# Shaping a minibinder's interface with a Marinilabiliaceae transmembrane protein

The starting design is a three-helix minibinder of 86 residues. Its target is a transmembrane protein from Marinilabiliaceae, and the sequence shown may be just one domain of it.

Target sequence: MLLMFVALATFKGSAQIEKHQATFIYNFTRLVQWPEFYKEPVFILGVIGSNEAITKELKSSMGDRTVAGKEIEIVEFASGADVKKCHLLFVPESKSGQLNRAVAALSNQPALIVTENQGRQPTGSVINFSIEDGKLGIRLDQELAEAKKLLVSRQLVNFSR

Starting design: QLEPISEEVKEMIEDLKELLEEAMELVKNNDIDPMKLQVLQLEYMYVKSFEEREEISEDEIEELEQQKEQDKKDLEELREEIEEQQ

Predicted complex (target, then binder):
Amino acid sequence: MLLMFVALATFKGSAQIEKHQATFIYNFTRLVQWPEFYKEPVFILGVIGSNEAITKELKSSMGDRTVAGKEIEIVEFASGADVKKCHLLFVPESKSGQLNRAVAALSNQPALIVTENQGRQPTGSVINFSIEDGKLGIRLDQELAEAKKLLVSRQLVNFSR
Amino acid sequence: QLEPISEEVKEMIEDLKELLEEAMELVKNNDIDPMKLQVLQLEYMYVKSFEEREEISEDEIEELEQQKEQDKKDLEELREEIEEQQ
Repeated sequence: MLLMFVALATFKGSAQIEKHQATFIYNFTRLVQWPEFYKEPVFILGVIGSNEAITKELKSSMGDRTVAGKEIEIVEFASGADVKKCHLLFVPESKSGQLNRAVAALSNQPALIVTENQGRQPTGSVINFSIEDGKLGIRLDQELAEAKKLLVSRQLVNFSR
Repeated sequence: QLEPISEEVKEMIEDLKELLEEAMELVKNNDIDPMKLQVLQLEYMYVKSFEEREEISEDEIEELEQQKEQDKKDLEELREEIEEQQ
């Protein structure tokens, strides 16, 4: 009895974390603008991984939402080397070893690379976020964003200081 | 297609700011899930980004309208949750 209740609470806590992560990622899509030449019929949100809980949560919570008037297509890339054109690429903490390959695969494309809990700002990431003691921390590489022709809102820049 | 921001849209932006400011104050003062505060702050940043703009698209207006309706519901639910704890 007691062990079953503990297991249920643990699963509920995990779903809550992905829900917060998905909401953060969604708001990043609204606080950044992509260059006009980098357009597709849909907004492509990539996740590095396979059958990830965060991917299921993104699909569930973003099903009816749009980014700049476009439907959101959510895709998984099994490895960094498999990464193809996308507007945002999320690299979970557990996939941090794939970042360099993902950066290489995207080359100079204006993809917003978002990493989770990867210490200081990892090379190639525009936004690195962490959740510590229930507080969101954001580190932003403004020079990289500018080089990629991504326009980051002044409000997000101010928050990341 | 961008169009000039109407007085109606300016009023909606102010309504959204007020809704989000109240929600953030309630979450902060009642020690509700601190990640909820961070979510509200990000939503607030988005709404504030329109204050210095002269033009807005129909898609952006629709997104703000949808957010306003959802934020009204969320604020009422938050108020009810707080009252039930008292």

Every structure and outcome here is computed rather than measured, with binding judged from the interfaces of predicted complexes.

The binder's second helix supplies most of the contact. Its M35, Q38, V39 and L42 lie along a surface formed by the target's H20, T23, F24 and N27 on a helix, together with I131, G134 and L136 on neighbouring strands and a loop. Further along, the binder's Q41, M45 and K48 meet another target helix at Q155 and F159, and its Y46 rests on the target's R30.

Polar contacts flank this surface. The binder's D33 hydrogen-bonds to the target's Q16 and H20. On the binder's third helix, D59 sits against the target's G69, while E63 and Q67 hydrogen-bond to the target's T66 and R30, respectively.

Each trial makes one or more swaps in the baseline, the best design so far, and is compared with it. Swapped residues always belong to the binder.

## The second helix and its flanking loops

Trial 1 combines D33->K, L42->N and K48->E, and predicted binding is much weaker. The model finds no reliable placement for this variant, so only the old contacts can guide us. D33 hydrogen-bonds to the target's Q16 and H20, L42 lies against F24 and N27, and K48 meets Q155. The swaps reverse two charges and put a polar amide beside an aromatic ring. Any of these could be costly, and the trial cannot separate them.

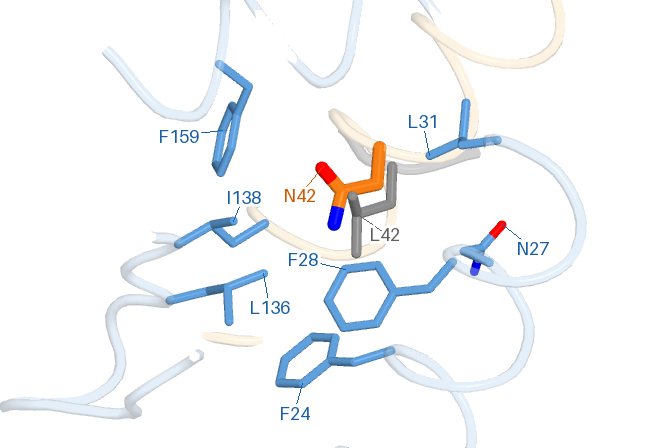
L42->N is laid onto the baseline pose near the target's F24, N27 and L31, with the old side chain gray, the new one orange and target residues blue. Here and below, any dashes link polar atoms that lie close in one sampled model; the text goes by what most predictions agree on, which may be fewer bonds.

In trial 2, P34->G leaves the design far less likely to bind, by the model. P34, at the start of the second helix, only grazes the target's G134, yet the glycine variant has no dependable pose. So slight a contact hardly explains the loss. Glycine allows much more backbone freedom than proline, and it may loosen the turn that positions the neighbouring M35.

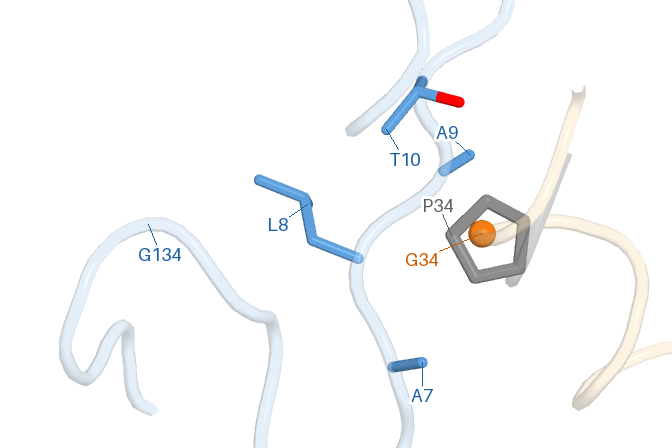
P34->G is shown with the target's G134 and the stretch from A7 to T10.

Trial 3 makes the swap E52->I, and again predicted binding is much weaker. E52 sits in the loop after the second helix and only brushes the target's R154. The variant cannot be placed with confidence. Isoleucine removes a negative charge near that arginine and puts a branched, oily group in a loop, so either the electrostatics or the loop's shape may suffer.

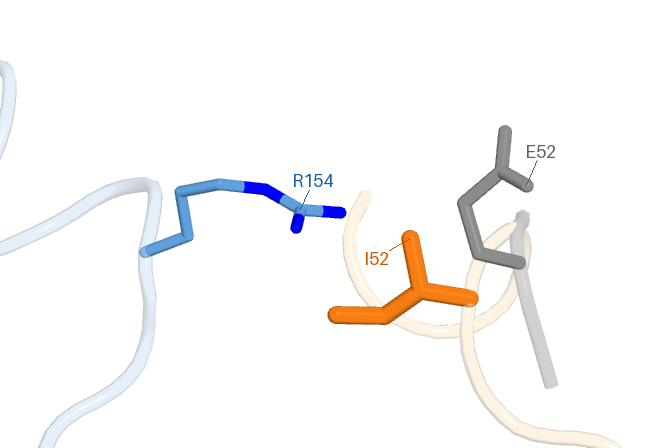
E52->I is laid onto the baseline pose beside the target's R154.

## The middle of the interface, around F24 and R30

With Y46->F in trial 4, the design is about as likely to bind, by the model. Phenylalanine rests on the target's R30 as tyrosine does, which suggests that the hydroxyl is dispensable. Elsewhere, the binder's E52 gains a salt bridge to R154, and its E63 gains one to R30 along with a hydrogen bond to the target's Y26. The binder's M35 loses contact with G134. These shifts bring no net advantage, and the starting design remains the baseline.

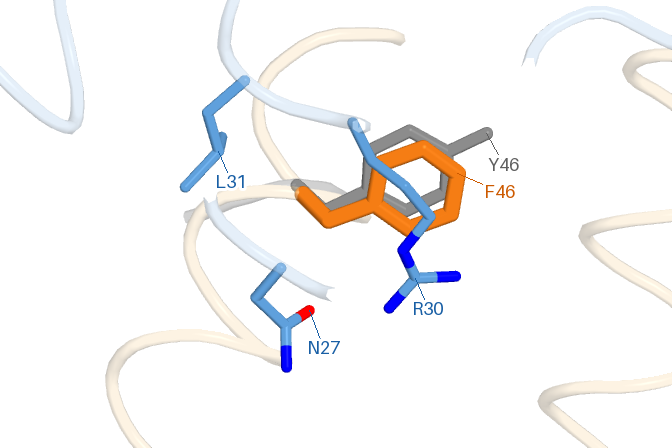
Y46->F is shown with the target's N27, R30 and L31.

Trial 5 brings together L42->F, K48->Q and Q67->H, and predicted binding is weaker. The larger ring at 42 keeps the target's F24 and N27 and also reaches F28, L31, L156 and F159. The binder's E52 pairs with R154 as well. However, Q48 gives up the lysine's contact with Q155, and H67 only skims R30, where glutamine makes a hydrogen bond. The losses at the edges may outweigh the added packing, or the ring may fit awkwardly. Touching more residues does not guarantee a better interface.

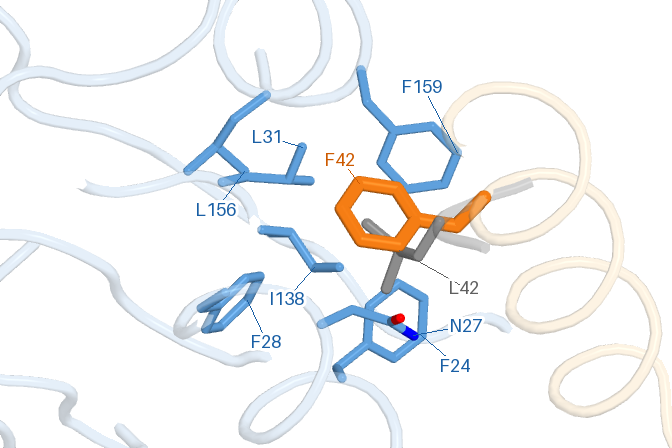
L42->F is shown among the target's F24, N27, F28, L31, L156 and F159.

For trial 6 the swaps are L42->T, E52->Y and Q67->L, which make the design much less likely to bind, by the model. Threonine still meets the target's F24 and N27 and adds a hydrogen bond to N27, but it offers less hydrophobic surface than leucine. Y52 has no consistent partner, and L67 cannot hydrogen-bond to R30. A new salt bridge from the binder's E63 to R30 does not rescue the variant. All three swaps are plausible contributors.

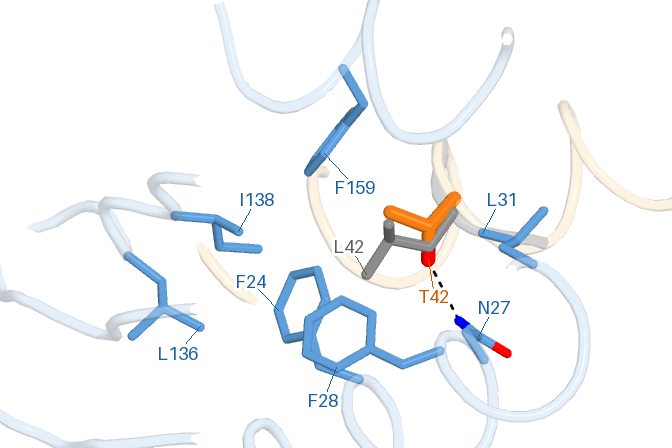
L42->T is shown with the target's F24, N27, F28 and L31.

## The rim: target loop 65–69 and the strand at L136

Trial 7 tests D59->E, and predicted binding is essentially unchanged. Both acids lie against the target's G69 from the binder's third helix. This edge of the interface apparently has room for an extra methylene but gains nothing from it.

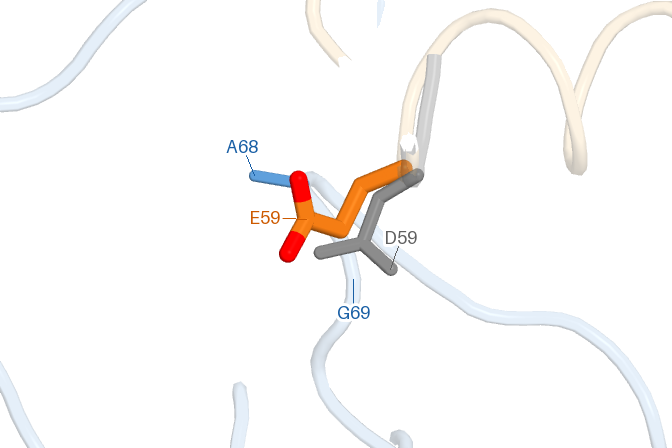
D59->E is shown beside the target's A68 and G69.

After Q38->E in trial 8, the design is about as likely to bind as the baseline, by the model. Glutamine packs against the target's F24 and L136, whereas glutamate makes only glancing contact with those residues, K135 and F159. Meanwhile, the binder's L42 picks up L31, its S49 picks up Q155, and its M35 loses G134. Small adjustments along the helix may offset the looser fit at 38.

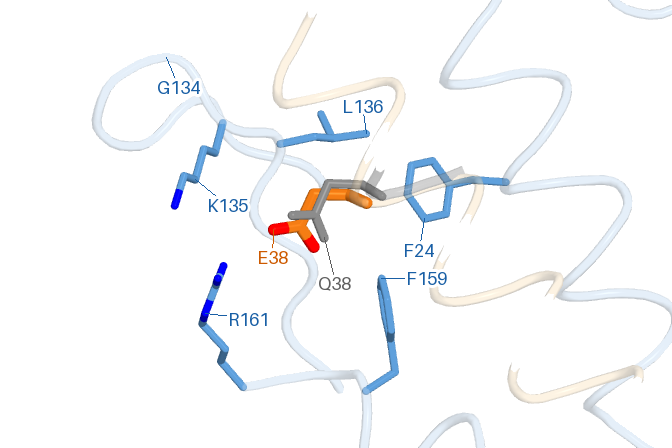
Q38->E is shown with the target's F24, K135, L136 and F159.

In trial 9, E63->V makes little difference to predicted binding. Valine cannot keep the hydrogen bond to the target's T66 and has only faint contact with Y26, R30 and T66. The hydrogen bond from the binder's D33 to H20 also disappears. Neither bond seems essential in this baseline, perhaps because water can satisfy exposed polar groups about as well as a partner protein can.

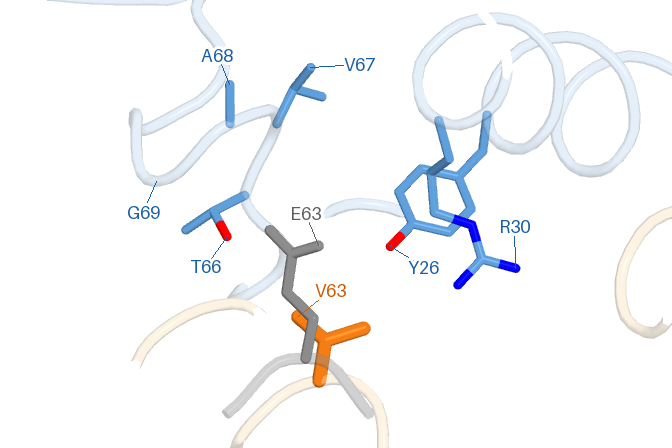
E63->V is shown with the target's Y26, R30 and the loop from T66 to G69.

Trial 10 joins D33->S, E43->S and E63->M, giving much weaker predicted binding. S33 loses the hydrogen bonds to the target's Q16 and H20. S43, like the glutamate before it, is only marginally in contact with N27 and R30. M63 trades the bond to T66 for packing against R30. Removing three acids together might reduce attraction to the target's basic residues, but the contacts do not single out a cause.

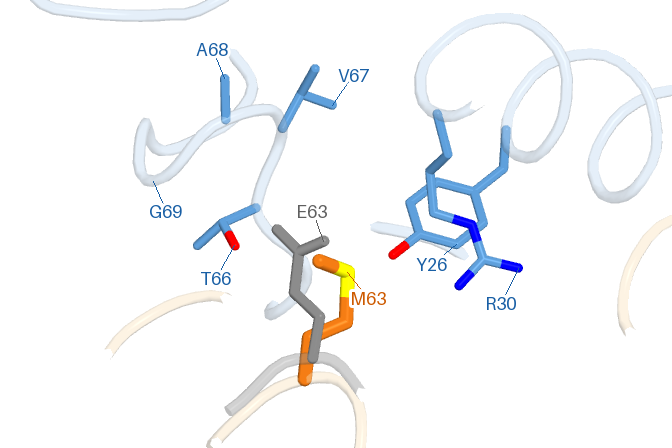
E63->M is shown near the target's Y26, R30 and T66.

## Along the target helix from H20 to L31

Y46->N, the swap in trial 11, makes the design less likely to bind, by the model. Asparagine still touches the target's R30, adds contact with L31 and hydrogen-bonds to N27. Since phenylalanine is tolerated here, the likely loss is the aromatic ring, whose broad face suits arginine's long side chain and flat, charged tip. A new hydrogen bond evidently does not replace it.

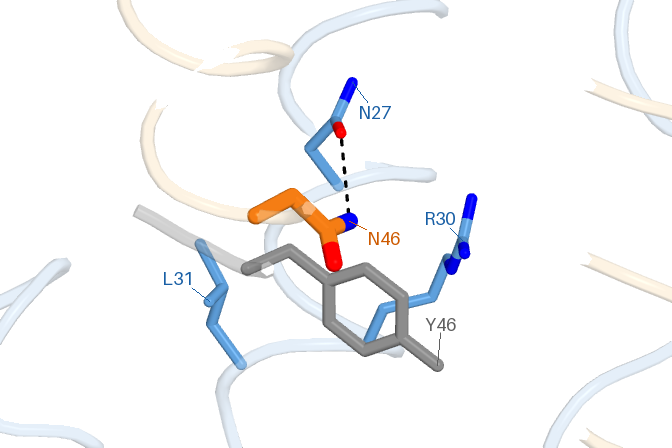
Y46->N is shown with the target's N27, R30 and L31.

Trial 12 introduces V39->S, and predicted binding is stronger. Serine lies against the target's T23 and F24, just as valine does, while the binder's E63 gains a hydrogen bond to the backbone of G69. The local contacts do not explain the improvement, though a smaller side chain may let the helix settle more comfortably. This variant becomes the baseline.

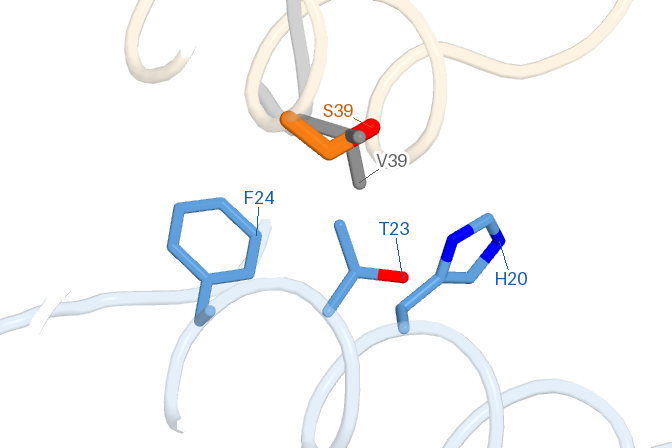
V39->S is shown with the target's H20, T23 and F24.

Trial 13 adds D33->S, P34->V and L42->I, and the result is more likely to bind, by the model. In the baseline carrying S39, L42 already reaches the target's F24, N27, F28, L31 and F159, and isoleucine keeps them all. V34 likewise inherits proline's contact with K135. S33 gives up the hydrogen bonds to Q16 and H20, but the binder's K36 now rests on H20, its S39 hydrogen-bonds to H20, and its Q41 gains contact with F159.

No single swap can take the credit, and all three are carried forward. D33->S also appears in trial 10, so its presence alone does not decide the outcome. Valine restricts the backbone more than glycine does, which fits the flexibility explanation for trial 2.

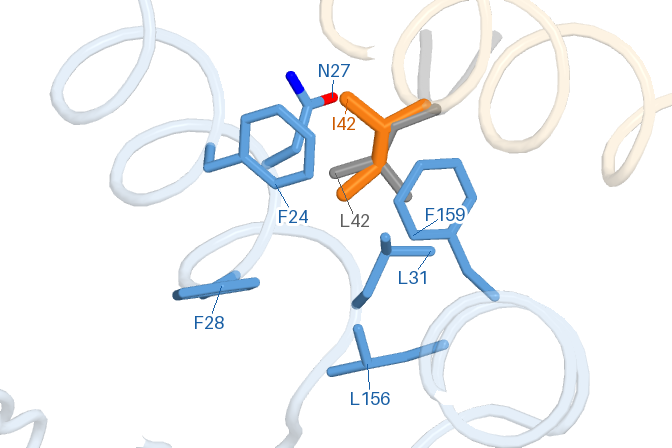
L42->I is shown among the target's F24, N27, F28, L31 and F159.

## The centre and rim together

Predicted binding is much weaker with the swaps of trial 14, Q38->R, E43->Q and E63->S. Baseline Q38 packs against the target's F24 and L136 and hydrogen-bonds to the L136 backbone. Arginine keeps F24 but turns to F159 and its backbone. Q43 stays against T23. S63 bonds to Y26 and R30, abandoning glutamate's hold on T66 and the backbone of A68 and G69.

The binder's D59 gains a bond to the G69 backbone, but its V34 and M35 both lose K135, and its S39 loses T23. This pattern suggests that the start of the second helix has shifted away from the target, although the responsible swap is uncertain.

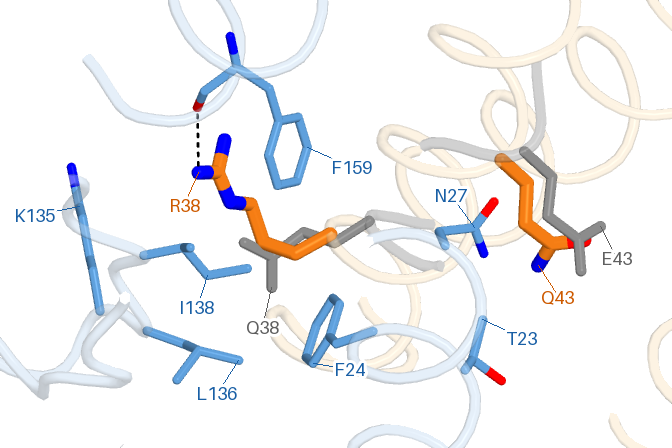
Q38->R and E43->Q are shown with the target's T23, F24, K135, L136 and F159.

Trial 15 combines I42->E, D59->Q and E63->K, and the design is far less likely to bind, by the model. No trustworthy pose emerges. Glutamate at 42 would bury a charge among the target's F24, F28, L31 and F159. Q59 removes a charge beside A68 and G69, and K63 cannot accept the hydrogen bonds that glutamate takes from that loop. The buried charge is a strong suspect, but it is not tested alone.

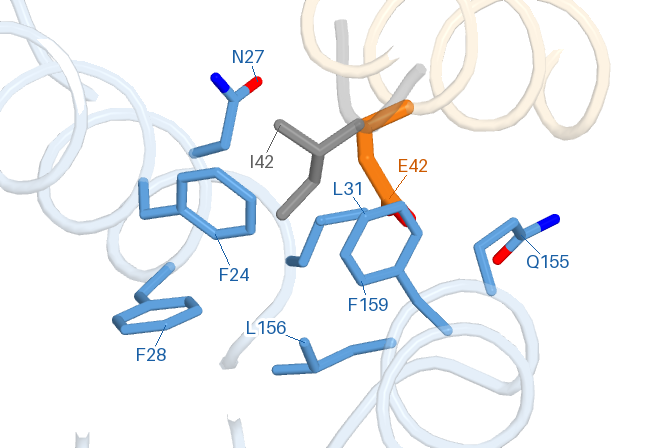
I42->E is laid onto the baseline pose among the target's F24, F28, L31 and F159.

## Beside T23 and H20

With E43->V in trial 16, predicted binding is stronger. Glutamate lies against the target's T23, while valine only lightly touches T23 and N27. The binder's I42 also loses F28, and its Y46 loses L31, so the contacts do not account for the gain. A compact nonpolar group may be easier to shield from water at this edge. Serine and glutamine also remove the charge, but their effects are obscured by companion swaps. V43 joins the baseline.

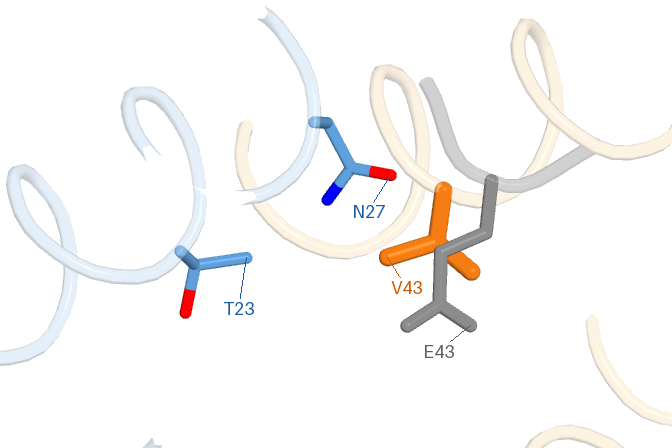
E43->V is shown beside the target's T23 and N27.

Trial 17 makes M12->L, K36->E and D74->K, and predicted binding stays about level. Position 12 on the first helix and position 74 on the third have no lasting contact with the target, before or after. E36 rests on the target's H20 as lysine does, suggesting that this contact depends little on charge. The binder's E63 loses its packing against T66. These swaps are not kept.

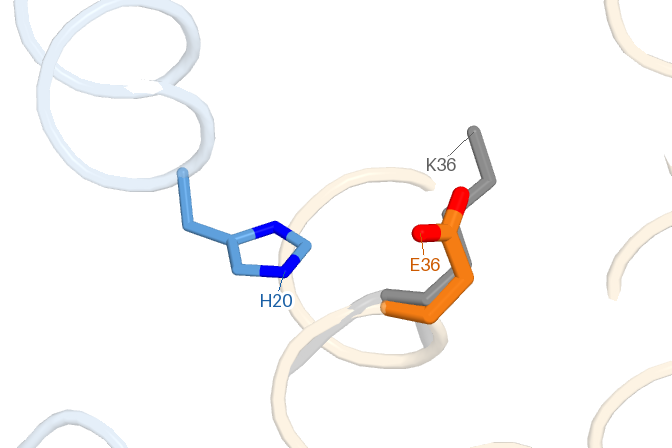
K36->E is shown beside the target's H20.

## What this target wants from a binder

The best design overall comes from trial 16 and carries D33->S, P34->V, V39->S, L42->I and E43->V. It has a confidently predicted interface and is far more likely to bind than the starting design, by the model.

Final design: QLEPISEEVKEMIEDLKELLEEAMELVKNNDISVMKLQSLQIVYMYVKSFEEREEISEDEIEELEQQKEQDKKDLEELREEIEEQQ

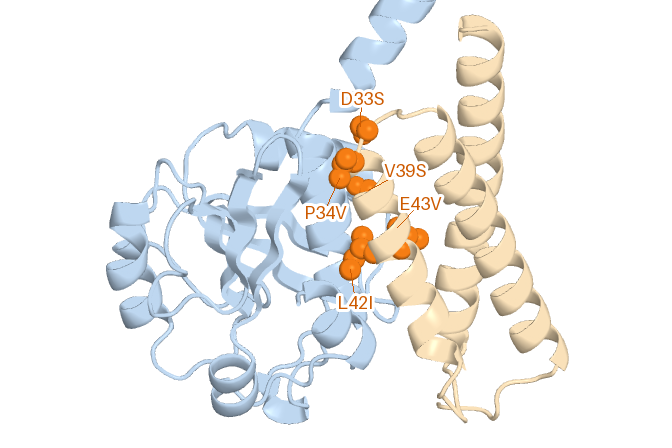
The final complex shows the target in pale blue and the binder in pale orange, with side chains that differ from the start as orange spheres.

The predictions favor a helix with a hydrophobic centre. The binder's I42 sits among the target's F24, N27, L31 and F159, and its M35 nestles against I17, H20, I131 and G134 to L136. The binder's Q41 and M45 cover F159, while M45 and S49 meet Q155. Positions 35, 41, 45 and 49 are never varied, so their roles rest on the modelled contacts alone.

Around that centre, the predictions favor a small serine at binder position 39, within hydrogen-bonding reach of H20, and valine over glutamate at 43. Position 46 appears to need an aromatic ring against R30, and position 34 accommodates proline or valine. Glutamine suits 38, where it bonds to the L136 backbone, though glutamate is tolerated in the starting design.

At the rim, the best design pairs the binder's E52 with R154, its Q67 with R30, and its E63 with the loop from T66 to G69. Either acid serves at 59, and valine is tolerated at 63 in the starting design.

The clearest swaps to avoid, by the model, are glycine at 34, isoleucine at 52 and asparagine at 46. Polar or charged residues at 42, phenylalanine at 42, arginine at 38 and replacements for Q67 also call for caution, although they fare poorly only in combinations. Throughout, the predictions favor side chains that suit their surroundings over those that simply add contacts.